Edits to an antibody Fv against an actinomycete HTH arsR-type domain protein, one mutant at a time

The target is an HTH arsR-type domain-containing protein from Actinomycetes, and the binder is an antibody Fv with a heavy chain (HC) and a light chain (LC).

Target sequence: MSDGALWSALADPHRRAIVALLLERPRPVGEIVEACGLSQPSTSKHLKVLREAGLVRVRQDAQRRVYALDPAPIAELDAWLAPYRKLWNRSLDALGRRLDETAPDDPEED
Starting antibody: VH: QVQLVQSGAEVKKPGASVKVSCKASGYTFTSGYMHWVRQAPGQGLEWMGEIYFSDGKTNYNEKFKSRVTMTRDTSTSTVYMELSSLRSEDTAVYYCARGIGFSALELWGQGTTVTVSS VL: DIQMTQSPSSLSASVGDRVTITCRASQGIDRDLAWYQQKPGKAPKLLIYSASYLLTGVPSRFSGSGSGTDFTFTISSLQPEDIATYYCQQYFKTPTTFGQGTKLEIK

Structure prediction before any mutation:
Amino acid sequence: MSDGALWSALADPHRRAIVALLLERPRPVGEIVEACGLSQPSTSKHLKVLREAGLVRVRQDAQRRVYALDPAPIAELDAWLAPYRKLWNRSLDALGRRLDETAPDDPEED
Amino acid sequence: QVQLVQSGAEVKKPGASVKVSCKASGYTFTSGYMHWVRQAPGQGLEWMGEIYFSDGKTNYNEKFKSRVTMTRDTSTSTVYMELSSLRSEDTAVYYCARGIGFSALELWGQGTTVTVSS
Amino acid sequence: DIQMTQSPSSLSASVGDRVTITCRASQGIDRDLAWYQQKPGKAPKLLIYSASYLLTGVPSRFSGSGSGTDFTFTISSLQPEDIATYYCQQYFKTPTTFGQGTKLEIK
């Protein structure tokens, strides 16, 4: 799991918004600028940080640059979360067994 | 569930044109690039080009550029590939496909067989 | 255009064997390489992207490695359902191009 650059890149809310836009589809830089509500230089700076972190890629299509999400770092984040999901699932399984053993309709115990 | 459903098989004579459709169904077909890849009988895969769905801009393989036209209809979530001046070597299965990012092709249509014979 | 050369063109192996297919690019493509499986009469199925990342649902016996120009696809223990033709694809530069394919058969 690579922590530093990836986490720093995602710390900024504008960069998270850009990633969300690219999750839906690749986008020309002009669409990203319009959607973010930032200046073009500010948007380009954010895209540079995302690109250097490996989260996005750029391709030159004639007179425009198109950005797309690179799914590999997202897969790494998902793998990082896996032990936490296991812990949560064990807790839910234990709660489920207690509910099965108690009277119906009681509120769930914390 | 996203699916790419293509139009049915076609039999054409040399010199004619063929237009194959590819319709996305399910929630997530909103835009991005749709690709066309063909495969002649017993042969490998050959990329023909791509179209960016939302603005209709295309990138064609130079091999086909003079004869291929790709278009889309945003209201029906459908893309089209038309190949003109057909020859016998254009006999192939034509696939539409949607990529991960830039061109790793994760979702494929079922293919459309085009047969060009006299 | 970037030319992709696969080796071997065909391969026969037994169930349980380790199978290796190589793919060489005519110029550097970083890690922008995918591997596909195609069974007769069906569309290709993406197995691996970015040289080594398995798509969700692809069995763990499939793996990929490499960067630059030389790439390897491996099936660690061949199963009967793995009979297919396998293709590599570079997507580093347009036009995206495919290897000529490797036909895999079971002895």
């Amino acid at each position: 799991m690579s922590d530093g650059a990836l986490w720093s890149a995602l710390a900024d809310p504008h960069r998270r918004a850009i990633v969300a836009l690219l999750l839906e589809r690749p986008r020309p830089v002009g669409e990203i600028v319009e959607a973010c509500g930032l200046s073009q230089p500010s948007t380009s700076k954010h895209l540079k940080v995302l690109r250097e972190a490996g989260l996005v890629r750029v391709r030159q299509d004639a007179q425009r640059r198109v950005y797309a999400l690179d799914p590999a770092p997202i897969a790494e984040l998902d793998a990082w979360l896996a032990p936490y999901r296991k812990l949560w699932n064990r807790s839910l399984d234990a709660l489920g067994r207690r509910l099965d053993e108690t009277a119906p309709d009681d509120p769930e115990e914390d | 569930q996203v699916q790419l459903v293509q139009s049915g098989a076609e039999v054409k004579k040399p010199g004619a044109s063929v237009k194959v459709s590819c319709k996305a169904s399910g929630y997530t077909f909103t835009s991005g690039y749709m690709h066309w890849v063909r495969q002649a009988p017993g042969q490998g895969l050959e990329w023909m080009g791509e179209i960016y769905f939302s603005d209709g801009k295309t990138n064609y393989n130079e091999k086909f550029k003079s004869r291929v036209t790709m278009t889309r209809d945003t209201s029906t979530s459908t893309v089209y590939m038309e190949l003109s001046s057909l020859r016998s070597e254009d006999t192939a299965v034509y696939y539409c496909a949607r990529g991960i990012g830039f061109s790793a092709l994760e979702l494929w249509g079922q293919g459309t067989t085009v047969t060009v014979s006299s | 255009d970037i030319q992709m050369t696969q080796s071997p063109s065909s391969l026969s192996a037994s169930v349980g064997d380790r199978v290796t297919i190589t793919c060489r690019a005519s110029q550097g493509i970083d890690r922008d390489l995918a591997w596909y499986q195609q069974k007769p009469g069906k569309a290709p199925k993406l197995l691996i992207y970015s040289a080594s990342y398995l798509l969700t649902g692809v069995p763990s016996r499939f793996s990929g490695s490499g960067s630059g120009t030389d790439f390897t696809f491996t099936i660690s223990s061949l199963q009967p359902e793995d009979i297919a033709t396998y293709y590599c694809q570079q997507y580093f530069k347009t036009p995206t191009t495919f290897g000529q394919g490797t036909k895999l058969e079971i002895k």

Every structure and every binding effect below was computed with a model, and nothing was measured at the bench. Residues are numbered sequentially along each chain, not by an antibody scheme.

1. The first mutant carried HC I100M and LC D32W. HC I100, in CDR-H3, packed against target P71, while LC D32, in CDR-L1, formed a salt bridge with target R57. Predicted binding was essentially unchanged, so neither edit was kept. HC M100 still rested on P71. LC W32 gave up the salt bridge but laid its ring against target R57 and D70, LC R31 gained a salt bridge with D70, and the backbones of LC Y91 and F92 each hydrogen-bonded to R57. Probably the new contacts roughly paid for the lost charge pair.

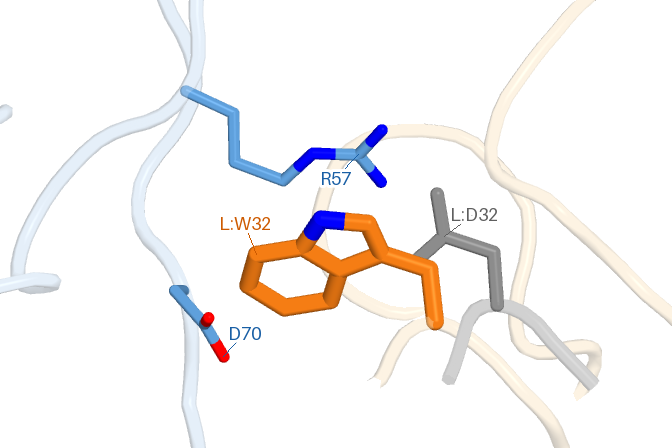
Close-up of LC D32W near target R57 and D70, with the old side chain in gray, the new one in orange and the target's residues in blue. In every panel, a dashed line is a polar contact in that particular model; the discussion ignores those that don't recur across predictions.

2. Next came HC S54Y with LC D32W, again on the starting antibody. HC S54, in CDR-H2, had only a marginal approach to target E31, and LC D32 was still paired with target R57. This mutant was more likely to bind, by the model, and both edits were carried forward. HC Y54 now packed on target R25, and neighboring HC Y52 gained a hydrogen bond to the same arginine. LC W32 again covered R57 and D70, and LC Y49 reached A72 as well as P71. A plausible reason is that an aromatic ring offers R25 far more surface than a serine does, but the two edits came together, so the gain can't be assigned to either.

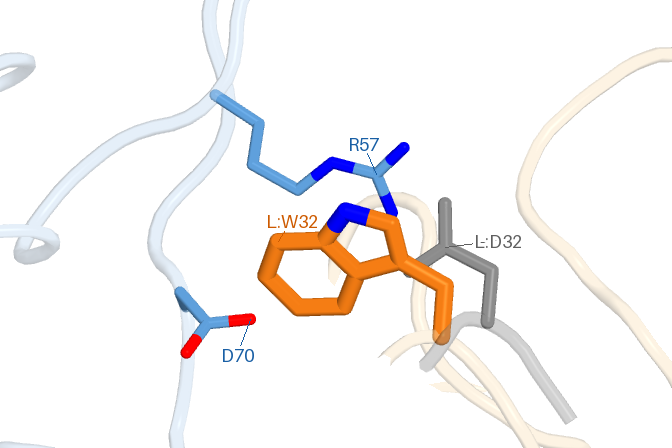
Close-up of LC D32W, as made alongside HC S54Y, near target R57 and D70.

3. Three edits were then made to the working design: HC G32S, HC Y52D and LC W32D, the last restoring the original residue. HC G32, in CDR-H1, sat near target R25 and P26 without much contact. HC Y52 did much more: it packed on P26, hydrogen-bonded to that residue's backbone and also hydrogen-bonded to R25. LC W32 covered R57 and D70. The mutant was predicted to bind far worse and was dropped. HC D52 did find a salt bridge with target R64, and LC D32 regained its bridge to R57, though close to the like-charged D70. Two new charge pairs evidently didn't compensate, perhaps because a small acid can't replace tyrosine's packing on a proline.

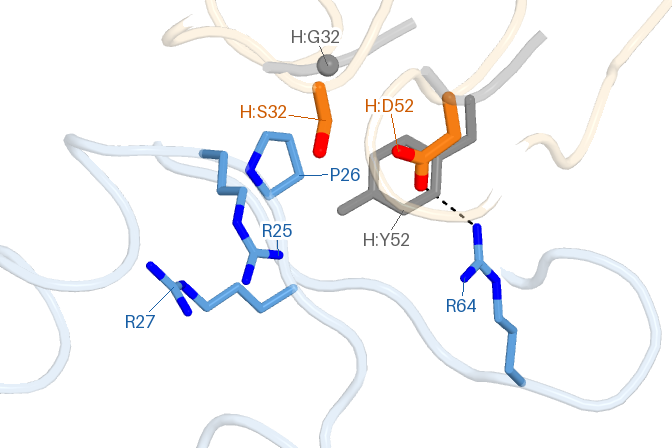
Close-up of HC Y52D and G32S, with target R25, P26, R27 and R64.

4. The fourth mutant combined HC S31Y and LC Y53N. HC S31, in CDR-H1, packed on target R25. LC Y53, in CDR-L2, packed on target A72 and E76 and hydrogen-bonded to E76. Predicted binding was reduced, plainly though not drastically, and the working design stayed as it was. HC Y31 made only loose approaches to E24 and R25, and LC N53 was left with a weak touch on A72. LC R31 gained a salt bridge with D70, which wasn't enough. The likely cost was lost surface at both sites, with no way to say which mattered more.

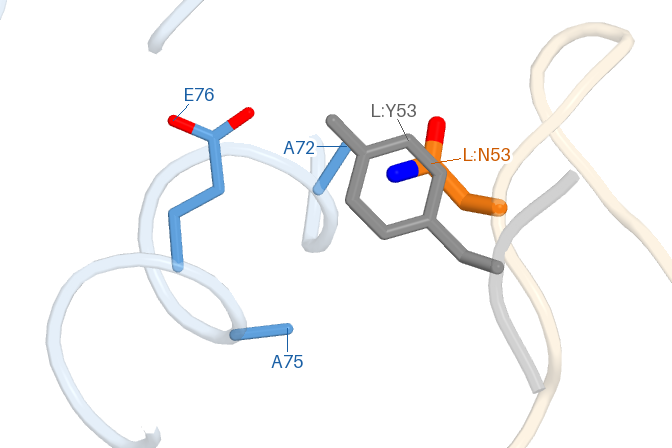
Close-up of LC Y53N, with target A72, A75 and E76.

5. HC G101R and LC Y53I followed. HC G101, in CDR-H3, sat close to target P26, A68 and L69 with little real contact, and LC Y53 held the same A72 and E76 contacts as before. The mutant underperformed in silico by a wide margin and was rejected. The model couldn't place either new side chain reliably, so there are no new contacts to read. One reasonable inference is that a long, charged arginine suits poorly a spot where glycine sat close to nonpolar target residues, but LC Y53I may have contributed.

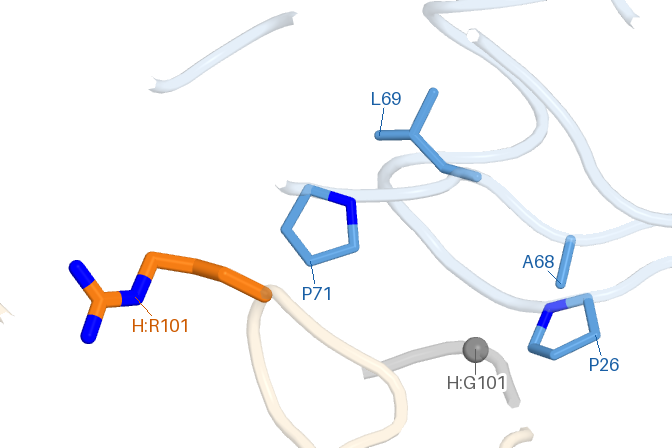
Close-up of HC G101R, laid onto the earlier design's pose, with target P26, A68, L69 and P71.

6. Another mutant tried HC Y52F with LC W32D. HC Y52 still packed on target P26 and hydrogen-bonded to the P26 backbone and to R25, and LC W32 still packed on R57 and D70. It was much less likely to bind, by the model, and neither edit was kept. HC F52 stayed packed on P26 but made no hydrogen bonds, HC Y33 lost its own hydrogen bond to R59, and LC D32 returned to its salt bridge with R57. Phenylalanine differs from tyrosine only by the hydroxyl, so that polar group probably matters at HC 52, although the light-chain edit blurs the comparison.

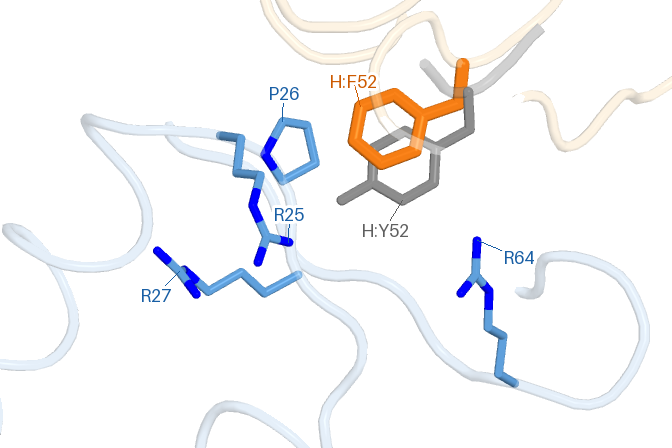
Close-up of HC Y52F, with target R25, P26, R27 and R64.

7. Three edits came next: HC E50A, HC Y54E and LC Y49W. HC E50, in CDR-H2, formed a salt bridge with target R59, HC Y54 packed on R25, and LC Y49, a framework residue, packed on P71 and A72. The result was a large predicted loss, and the working design was unchanged. None of the three new side chains had a trustworthy placement. Alanine can't form a salt bridge, so losing the charge opposite R59 is a fair suspect, but this mutant can't separate it from the other two edits.

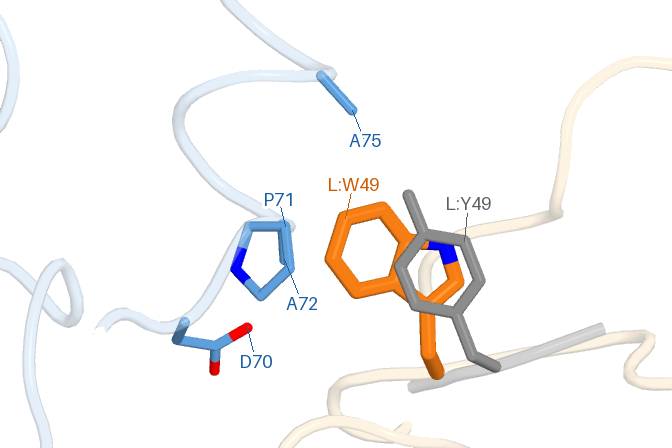
Close-up of LC Y49W, with target D70, P71, A72 and A75.

8. HC Y52L and HC Y54K were tested together. HC Y52 was the residue bound to target P26 and R25, and HC Y54 was the one packed on R25. This pair was also predicted to bind far worse. HC L52 kept only a faint contact with P26, while HC K54 still packed on R25. Elsewhere there were gains: HC N59 hydrogen-bonded to D61, LC S50 hydrogen-bonded to D70, and LC R31 formed a salt bridge with D70. These didn't rescue the mutant, which suggests that what leucine lacks, a ring and a hydroxyl, was costly at HC 52. Lysine's like charge beside R25 may have added to the damage.

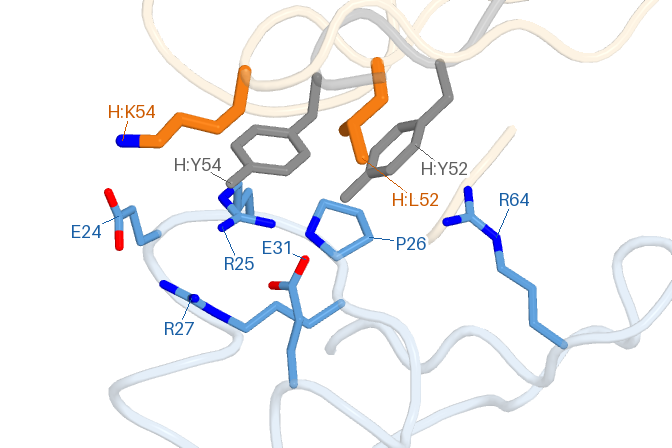
Close-up of HC Y52L and Y54K, with target E24, R25, P26, R27, E31 and R64.

9. The ninth mutant carried HC K57F and HC G99P. HC K57, in CDR-H2, packed on target R64 despite sharing its positive charge. HC G99, in CDR-H3, had no steady contact with the target. Predicted binding was improved, and both edits joined the working design. HC F57 packed on D61 as well as R64, while HC P99 remained out of contact. Removing a positive charge from beside R64 may have helped, but any effect of the proline can't be read from contacts.

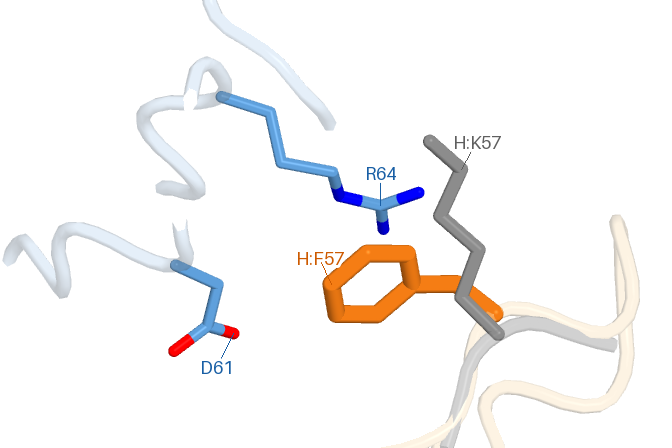
Close-up of HC K57F, with target D61 and R64.

10. HC E50R, HC F102E and LC T94N were then introduced. HC E50 bridged to target R59, though close to the like-charged D61. HC F102, in CDR-H3, had the broadest contact of all, packing across R57, V58, R59, V66, Y67 and A68. LC T94, in CDR-L3, only brushed R59. The mutant was predicted to bind far worse, and nothing was carried over. No new side chain was placed with confidence. Swapping a large aromatic for a charged residue on a partly nonpolar surface is a likely problem, as is putting arginine where a glutamate had faced R59.

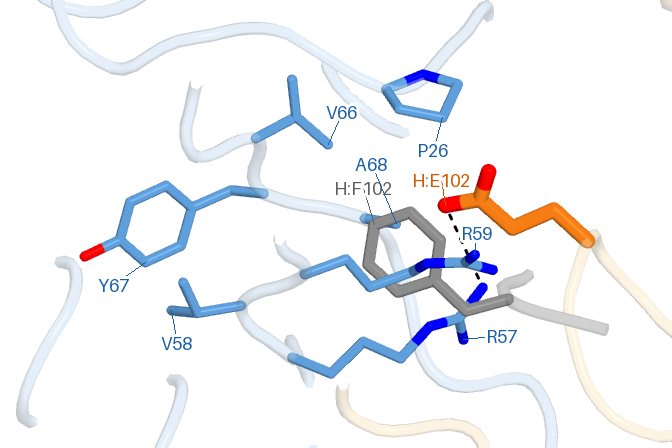
Close-up of HC F102E, with target P26, R57, V58, R59, V66, Y67 and A68.

11. HC Y54L and LC S50D made up the next mutant. HC Y54 packed on target R25, and LC S50, in CDR-L2, lay near D70 and A72 with little contact. In silico, it fell far short of the working design. HC L54 lost R25 and merely approached E31. LC D50 gained a salt bridge with R57 but sat near the like-charged D70. HC Y33 and HC Y52 also lost hydrogen bonds, to R59 and R25 respectively. Leucine's lack of an aromatic ring for R25 is a plausible part of the loss, with LC S50D an unresolved second factor.

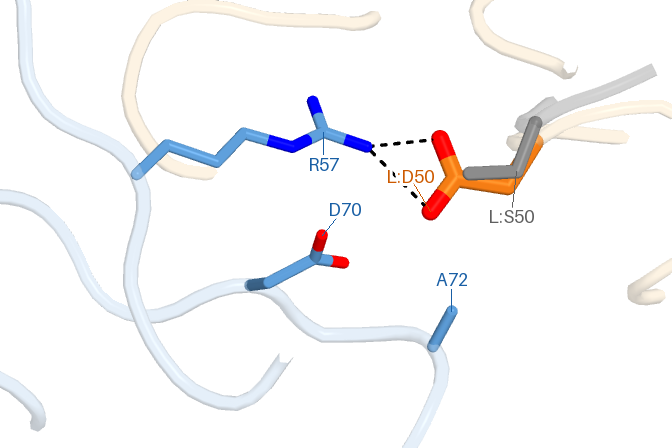
Close-up of LC S50D, with target R57, D70 and A72.

12. This mutant combined HC G32S, HC F53P and HC F57R. HC G32 lay near target R25 and P26, HC F53 had no steady target contact, and HC F57 packed on D61 and R64. The mutant outperformed the working design in silico, and all three edits were kept. HC S32 and HC P53 made no steady contact, and HC R57 sat near the like-charged R64. HC Y54 gained a hydrogen bond to R25, while HC Y33 and HC Y52 lost theirs to R59 and R25. These contacts don't explain the improvement.

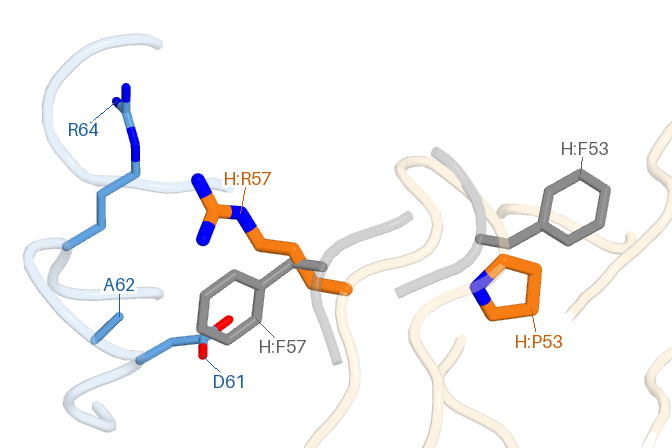
Close-up of HC F57R and F53P, with target D61, A62 and R64.

13. HC Y33Q and LC W32Y were next. HC Y33, in CDR-H1, packed on target P26, and LC W32 packed on R57 and D70. Predicted binding dropped sharply, so both edits were discarded. HC Q33 only skirted P26 and R59, and LC Y32 kept R57 but not D70. HC Y52 shifted its contacts, gaining hydrogen bonds to R59 and D61 and packing on V66, but losing its hydrogen bond to the P26 backbone. Glutamine has no ring to set against P26, which may account for some of the loss.

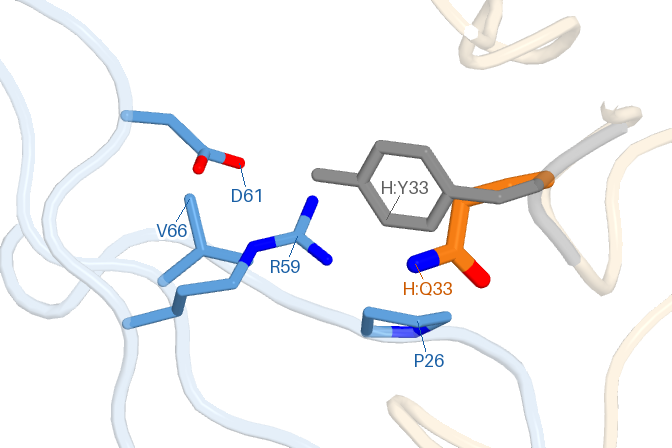
Close-up of HC Y33Q, with target P26, R59, D61 and V66.

14. HC Y54E returned, this time with LC S50M. HC Y54 now both packed on and hydrogen-bonded to target R25, and LC S50 was still a marginal neighbor of D70 and A72. The model again predicted much weaker binding, and the working design stood. Neither new side chain had a reliable position. Glutamate's charge is opposite to that of R25, yet that evidently didn't make up for the missing ring, if this edit was the main cause.

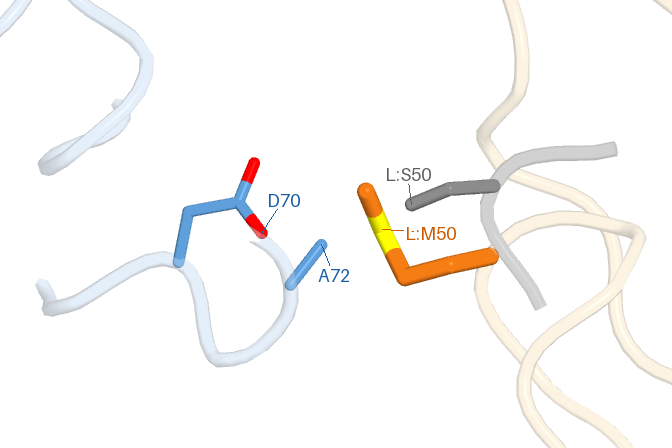
Close-up of LC S50M, with target D70 and A72.

15. The last mutant had HC S31N and LC Y53M. HC S31 was loosely near target E24, R25 and P26, and LC Y53 packed on A72 and E76 with a hydrogen bond to E76. Predicted binding was about level with the working design, which therefore stayed in place. HC N31 packed on E24 and R25, and its side chain hydrogen-bonded to the E24 backbone. LC M53 kept the packing on A72 and E76 but lost the hydrogen bond. The gain on one side may have offset the loss on the other.

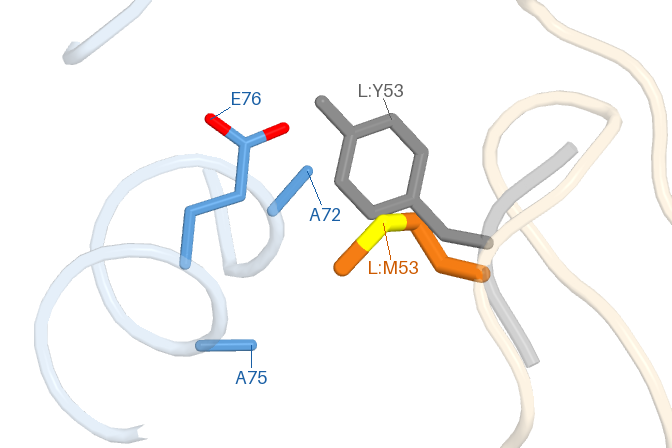
Close-up of LC Y53M, with target A72, A75 and E76.

The best design overall was therefore the one reached with mutant 12. It differs from the starting antibody by HC G32S, F53P, S54Y, K57R and G99P and by LC D32W, and it was predicted to bind far better than the start.

Final design: VH: QVQLVQSGAEVKKPGASVKVSCKASGYTFTSSYMHWVRQAPGQGLEWMGEIYPYDGRTNYNEKFKSRVTMTRDTSTSTVYMELSSLRSEDTAVYYCARPIGFSALELWGQGTTVTVSS VL: DIQMTQSPSSLSASVGDRVTITCRASQGIDRWLAWYQQKPGKAPKLLIYSASYLLTGVPSRFSGSGSGTDFTFTISSLQPEDIATYYCQQYFKTPTTFGQGTKLEIK

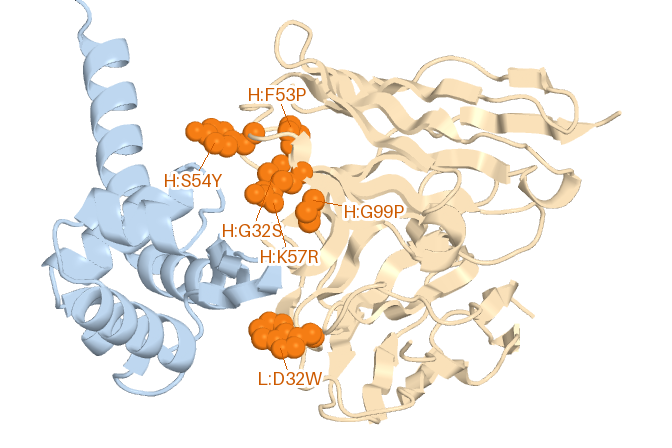
The whole final complex, with the target in pale blue, the binder in pale orange and the side chains that differ from the start as orange spheres.

What this target wants from a binder, as far as the predictions go, is aromatic side chains around its arginines and prolines, plus a well-placed acid. At HC 52 they favor tyrosine, which both packs on P26 and hydrogen-bonds to its backbone; mutants with aspartate, phenylalanine or leucine there all fell far behind. At HC 54 they favor tyrosine against R25, since mutants with leucine, lysine or glutamate did badly. HC F102 covers the broad patch from R57 to A68, and HC Y33 covers P26; the single polar or charged replacement tried at each came with a large loss. HC E50 should stay acidic to pair with R59. Every one of these losses came with other edits, so the pattern is stronger than any single case.

On the light chain, tryptophan at 32 is favored over aspartate or tyrosine, though its first appearance brought no gain. At LC 53, methionine was tolerated beside HC S31N, whereas asparagine and isoleucine appeared in weaker mutants, so packing on A72 and E76 seems worth keeping. HC I100 can apparently become methionine and still rest on P71.

The predictions advise against arginine at HC G101 and, less certainly, against changes at LC Y49 and S50. HC 57 is a caution against simple charge rules: both phenylalanine and arginine there came with improvements, despite arginine's like charge near R64. The edits at HC 32, 53 and 99 made no steady contact in the improved mutants, so their value, if any, remains unexplained.